Biochemist: The target is Mini-ribonuclease 3 from Bacillota: MERFLDIPCDPKELSPLTLAFVGDCVFELFVREKLVCDSNCSVNTLHGKAVQQVCCTAQAQDCKILQPILTEEEIAVLHRGRNAHTHHIPKNASVADYHAATGLEALFGYLYLQSRLPRLRELFQVLQNARENRGEV

The starting nanobody, numbered sequentially, is: QVKLEESGGGLVQAGGSLRLSCAASGSTSSLVLMGWFRQAPGKEREFVADILWSDGDTYYADSVKGRFTIYRDNYKNTVYLQMNSLKPEDTAVYYCNADDKVTFESYWGQGTQVTVSS

Predicted structure:
Amino acid sequence: MERFLDIPCDPKELSPLTLAFVGDCVFELFVREKLVCDSNCSVNTLHGKAVQQVCCTAQAQDCKILQPILTEEEIAVLHRGRNAHTHHIPKNASVADYHAATGLEALFGYLYLQSRLPRLRELFQVLQNARENRGEV
Amino acid sequence: QVKLEESGGGLVQAGGSLRLSCAASGSTSSLVLMGWFRQAPGKEREFVADILWSDGDTYYADSVKGRFTIYRDNYKNTVYLQMNSLKPEDTAVYYCNADDKVTFESYWGQGTQVTVSS
Repeated sequence: MERFLDIPCDPKELSPLTLAFVGDCVFELFVREKLVCDSNCSVNTLHGKAVQQVCCTAQAQDCKILQPILTEEEIAVLHRGRNAHTHHIPKNASVADYHAATGLEALFGYLYLQSRLPRLRELFQVLQNARENRGEV
Repeated sequence: QVKLEESGGGLVQAGGSLRLSCAASGSTSSLVLMGWFRQAPGKEREFVADILWSDGDTYYADSVKGRFTIYRDNYKNTVYLQMNSLKPEDTAVYYCNADDKVTFESYWGQGTQVTVSS
């Protein structure tokens, strides 16, 4: 599987925040596709369910779930994305969750721009399995 | 569980050089990424450079590429930042940072002042 566009792009040259800019949409697309294919809900219900999975707290937990199975390359992208915020060292869990969420988005943006959709599907499935094990789906 | 100790900061004239050091101690076996951030007075903290612990892959902010070099000593749990061709704009407190891949925690040093006079 390929990217939507056929424009030359080297994600290794992009900043972590730029990668997260793309990865925000990539991760949300996975979530939204899963939601609409699983159920026939109102759009308002679908928006609420999507927010629950793409909010910073959920994405921060997703980072912890994925770390044991990431390659060194992927770990570097995840951590550089988490560390990309320049305002200050996190002072509470909510701020730390926001930083971690950026790391997850940077990883998804990186893998998408590398045309590594099979890897993205694998990682997303691990996250969905973890949600089932917690009783959230 | 990880302590980071920076050294090597100081006052230098524009065009000069400094080398910063950061020694990691404690539970360091799962550190994956070490590097440097900086914060000038009244400014946001910004990324400077980092190095991947396992293979030594480096990454630099555009503002320091070609002037700064990050490297590690495999035997000392120490990361160095060689800063050449220093400019007044490089004046900041420089913070060492280390990330743990098992706990997903990030550790920070106390900071070392670098002042570049014109």

Structural biologist: All structures here are modeled, so every effect on binding is a prediction rather than a measurement.

Biochemist: The first round pairs Y59E in the binder's CDR2 with T103N in CDR3. What happens?

Structural biologist: The pair is predicted to be beneficial and becomes the incumbent. Y59 lies against the target's P16 and R80, while E59 keeps only R80, whose positive charge may suit a glutamate. N103 grazes target K64, where threonine made no lasting contact. Binder D57 and K101 also gain backbone hydrogen bonds with R80 and Q67, respectively. Neither edit can be credited alone.

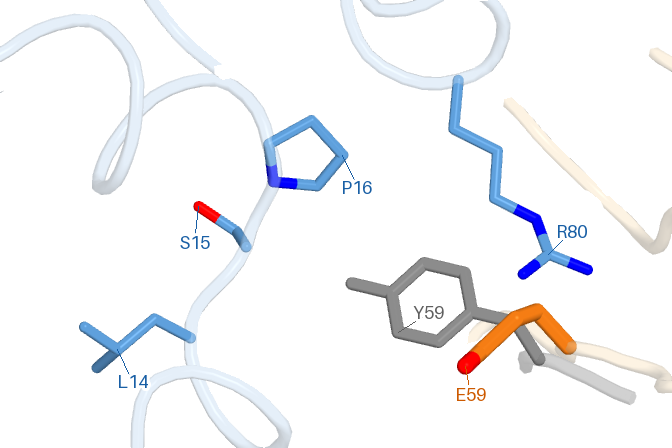
Y59E beside target L14, S15, P16 and R80, with the old side chain gray, the new one orange and target residues blue. Here and below, any dashes link polar atoms that lie close in one sampled model; the discussion ignores those that don't recur across predictions.

Biochemist: What about L33F in CDR1 together with D50G?

Structural biologist: That variant is far less likely to bind, by the model, and has no reliable pose. In the incumbent, L33 rests on target H79 and R80, and D50 in CDR2 forms a salt bridge with R80. Glycine removes that charge pairing and phenylalanine may crowd the helix, so either could be responsible.

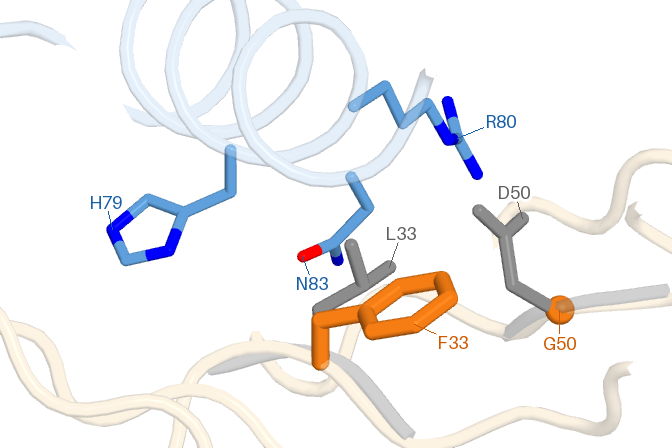
L33F and D50G overlaid on the incumbent's pose, with target H79, R80 and N83.

Biochemist: How do E105M and S106L fare in CDR3?

Structural biologist: Predicted binding is weaker. E105 has a backbone hydrogen bond with target R82, which M105 merely brushes, and position 106 shifts from R82 to N83. Binder R45 also loses its backbone hydrogen bond with T86. Two hydrophobic side chains may be a poor match for this polar patch.

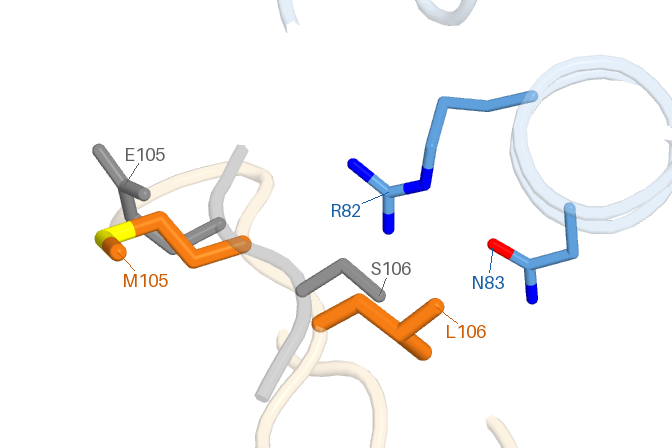
E105M and S106L near target R82 and N83.

Biochemist: And S106G alone?

Structural biologist: It is predicted to be neutral, so the incumbent stays. Glycine gives up serine's contact with target R82, and binder V32 and L33 leave H79. Meanwhile, binder D100 gains a backbone hydrogen bond with Q67, and E105 a salt bridge with K64. The gains may offset the losses.

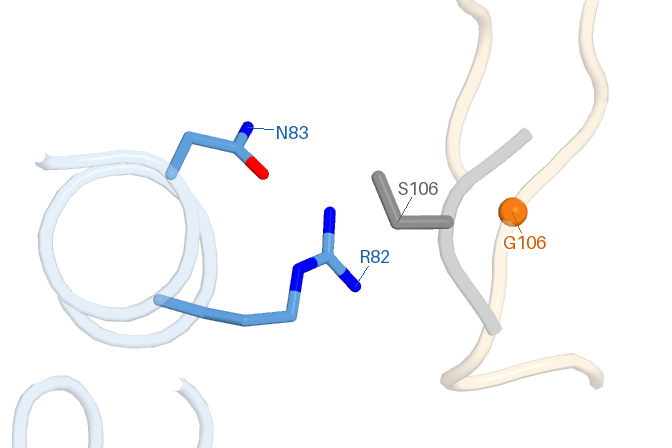
S106G with target R82 and N83.

Biochemist: What comes of V32I in CDR1 with V102Y in CDR3?

Structural biologist: They come out far ahead in the prediction, and both are carried forward. V32 sits against target I75 and H79, whereas I32 spans E72 and I75. Y102 lightly touches Q67, where valine had no steady partner. Elsewhere, binder F47 meets N83 and D100 gains a backbone hydrogen bond with Q67, though L52 leaves A76. Isoleucine's extra carbon may fit the helix surface better, but this round cannot separate the edits.

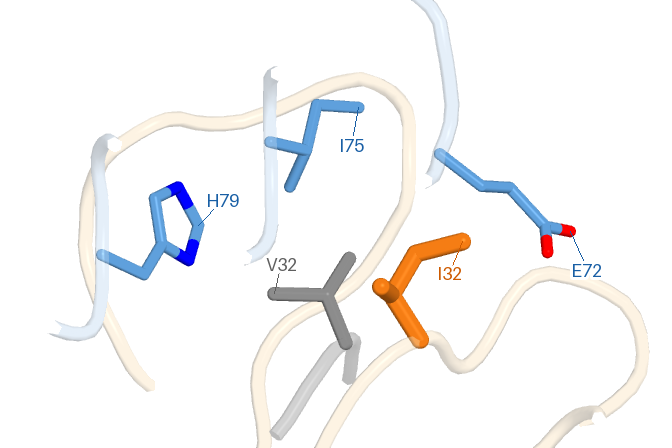
V32I with target E72, I75 and H79.

Biochemist: The next round combines D50Y and D100N.

Structural biologist: The combination is predicted to be strongly deleterious, and the model finds no convincing pose. The incumbent uses D50 for the salt bridge with target R80, and D100 for the backbone hydrogen bond with Q67. Asparagine could in principle keep a backbone bond, so I suspect the bulky, uncharged tyrosine, though that is an inference.

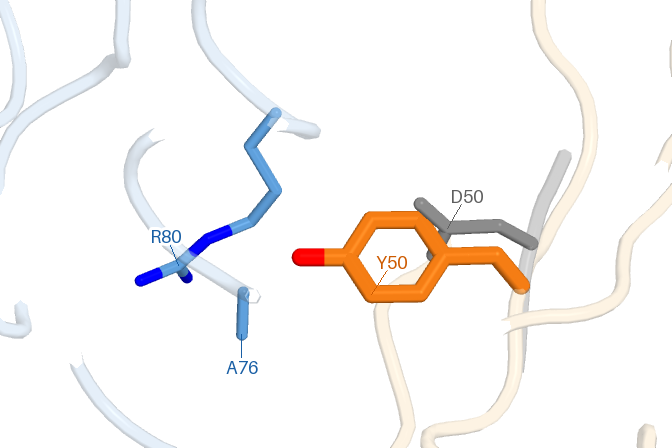
D50Y with target A76 and R80.

Biochemist: What does I32F do?

Structural biologist: It is expected to reduce affinity sharply. The ring keeps isoleucine's contacts with target E72 and I75 and adds A76, but binder E105 loses its salt bridge with K64, and E44 leaves V95. Perhaps the larger side chain nudges the binder out of place. Touching more of the target need not mean fitting it better.

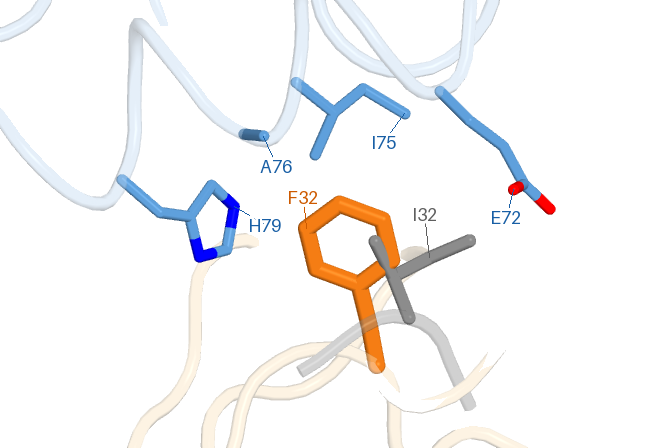
I32F with target E72, I75, A76 and H79.

Biochemist: And N97F, at the base of CDR3?

Structural biologist: This edit is expected to enhance affinity, and it joins the incumbent. Both side chains only skim target N83, while binder L52 regains its contact with A76. Phenylalanine might steady the binder's own loop, but the contacts do little to explain the gain.

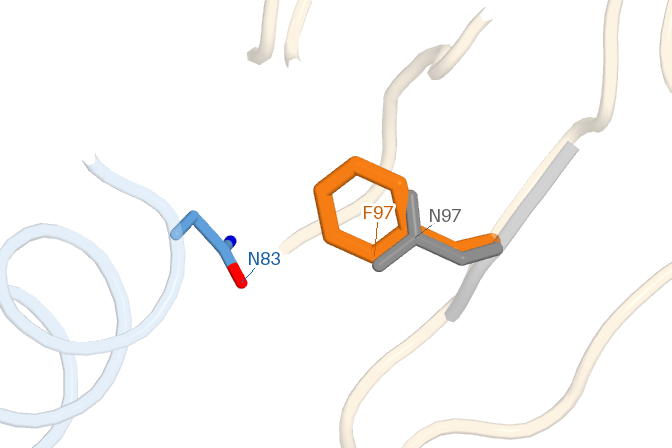
N97F beside target N83.

Biochemist: How does S106T compare?

Structural biologist: It comes out behind in the prediction. Serine in the incumbent hydrogen-bonds to target R82, and so does threonine. Binder L33 settles against R80, while L52 loses A76. The added methyl group may shift the fit, although the cause is unclear.

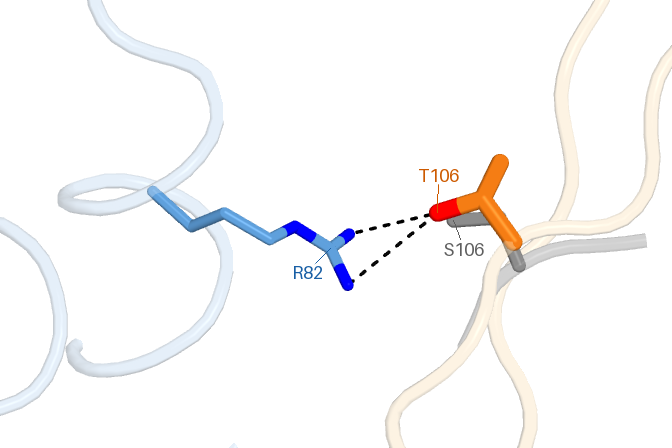
S106T beside target R82.

Biochemist: Staying in CDR3, what about F104V?

Structural biologist: Predicted binding is much weaker. F104 nestles among target C63, K64, Q67, L78, H79, R82 and A100. Valine keeps the backbone hydrogen bond with R82 but rests only against K64, and binder E105 loses its salt bridge. Valine is hydrophobic too, yet apparently too small to fill this pocket.

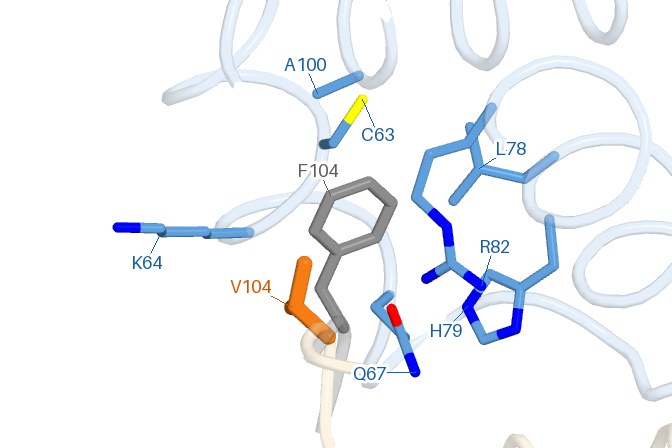
F104V among target C63, K64, Q67, L78, H79, R82 and A100.

Biochemist: What is the effect of L33D?

Structural biologist: By the model, that design is much less likely to bind. L33 now makes only glancing contact with target H79, R80 and N83, and aspartate holds none of them steadily, despite R80's opposite charge. Such light contacts hardly explain so large a drop. Leucine may help shape the binding surface, or a charge may be costly to bury here.

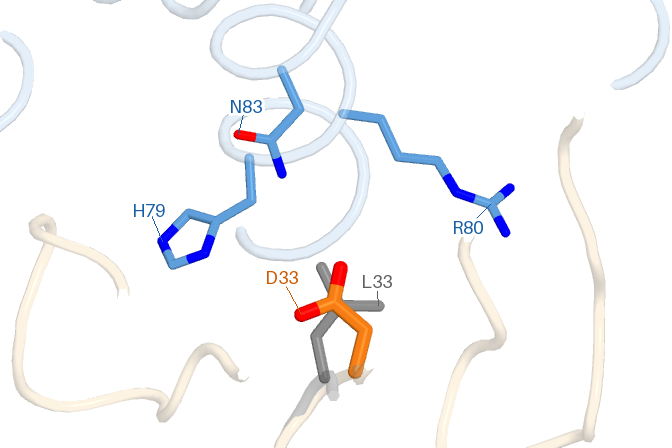
L33D with target H79, R80 and N83.

Biochemist: And L33R combined with S106R?

Structural biologist: The pair falls far behind in the prediction, with no dependable pose. It replaces the leucine near target H79, R80 and N83 and the serine bonded to R82. Both new arginines would bring bulk and positive charge close to the target's own, so crowding and repulsion are plausible at either site.

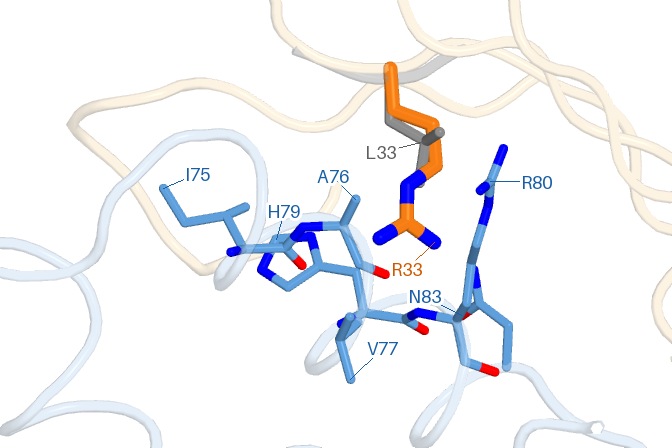
L33R overlaid on the incumbent's pose, with target I75, A76, V77, H79, R80 and N83.

Biochemist: Over in CDR2, how do T58L and E59S do?

Structural biologist: Expected affinity is essentially unchanged, and neither edit is kept. Position 58 grazes target R80 as either threonine or leucine, while E59's firmer contact with R80 becomes a light one with serine. This suggests that the glutamate is dispensable, unless leucine compensates.

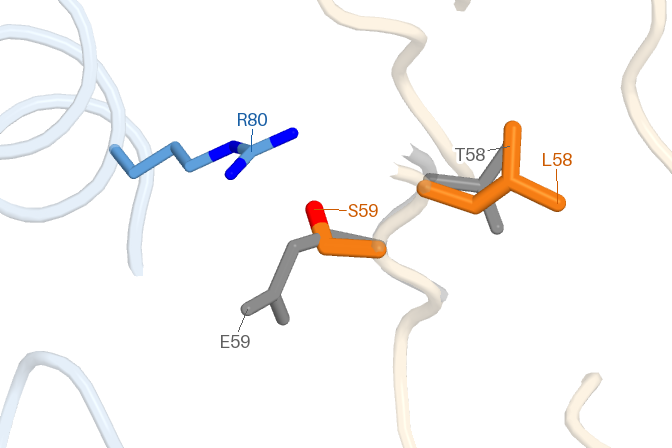
T58L and E59S near target R80.

Biochemist: What happens with L52K and D99E?

Structural biologist: Together they are predicted to be highly deleterious, leaving no trustworthy pose. In the incumbent, L52 in CDR2 covers target A76. D99 in CDR3 lies against H79, hydrogen-bonds to it and forms a salt bridge with R82. Glutamate keeps the charge but may overreach, while lysine puts a charge by a nonpolar spot. Either could disrupt the interface.

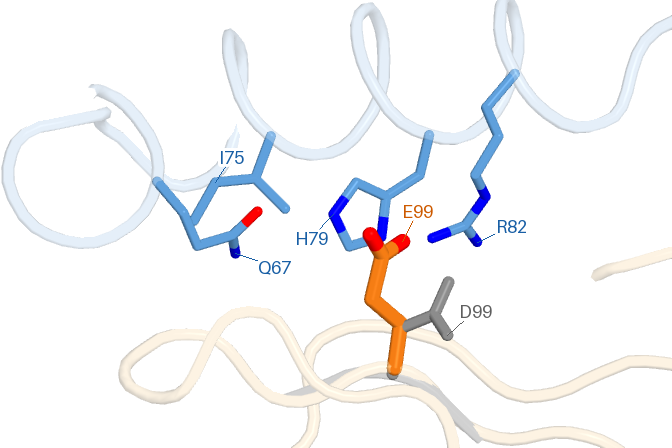
D99E overlaid on the incumbent's pose, with target Q67, I75, H79 and R82.

Biochemist: And N103G with F104D?

Structural biologist: These edits are expected to reduce affinity greatly, and the pose shifts. G103 brushes target Q67 and H79, as asparagine does, plus R82. D104 keeps the backbone hydrogen bond with R82 but trades the ring's packing for a salt bridge with K64, while binder E105 loses its own. Given the result with F104V, the emptied pocket is the likely cause, though glycine may also loosen the loop.

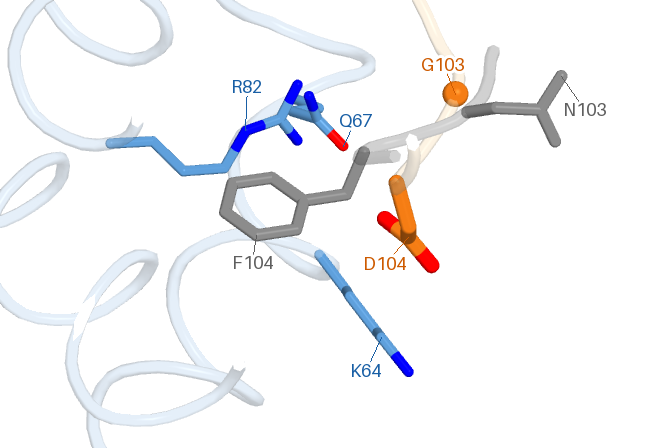
N103G and F104D with target K64, Q67 and R82, the old binder laid onto the new pose.

Biochemist: Which design is best overall?

Structural biologist: The one carrying V32I, Y59E, N97F, V102Y and T103N. Its predicted binding is far stronger than the starting design's, and its interface is modeled with confidence.

Its sequence is: QVKLEESGGGLVQAGGSLRLSCAASGSTSSLILMGWFRQAPGKEREFVADILWSDGDTEYADSVKGRFTIYRDNYKNTVYLQMNSLKPEDTAVYYCFADDKYNFESYWGQGTQVTVSS

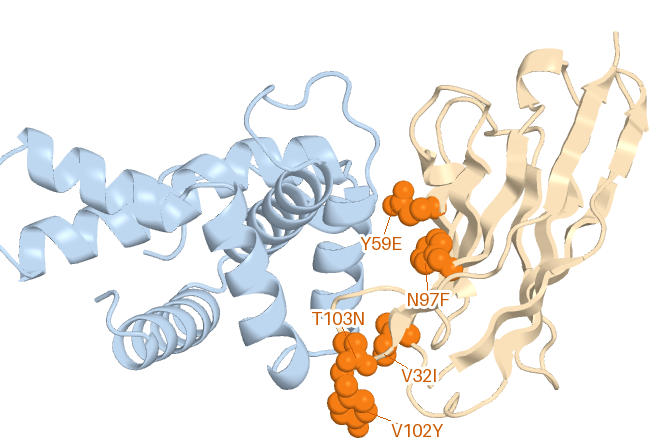
The final complex, with the target pale blue, the binder pale orange and side chains that differ from the start as orange spheres.

Biochemist: So what does this target want from a binder?

Structural biologist: The predictions favor a large aromatic side chain at binder position 104, filling the pocket between the target's C63–Q67 and L78–R82 stretches. They also favor acidic partners for the target's basic residues: D50 and D57 for R80, D99 for R82 and H79, and E105 for K64. The support for those charges comes from modeled contacts and paired edits, so their individual worth is uncertain.

Along the target's E72–R80 helix, medium-sized aliphatic residues are preferred, with isoleucine at binder position 32 and leucine at 33 and 52. Phenylalanine is favored at 97, for unclear reasons, and a small residue at 106, while 58 and 59 appear tolerant. The predictions argue against shrinking or charging F104, putting an aromatic ring at 32 or a charge at 33, enlarging S106, and giving up the aspartates at 50 and 99.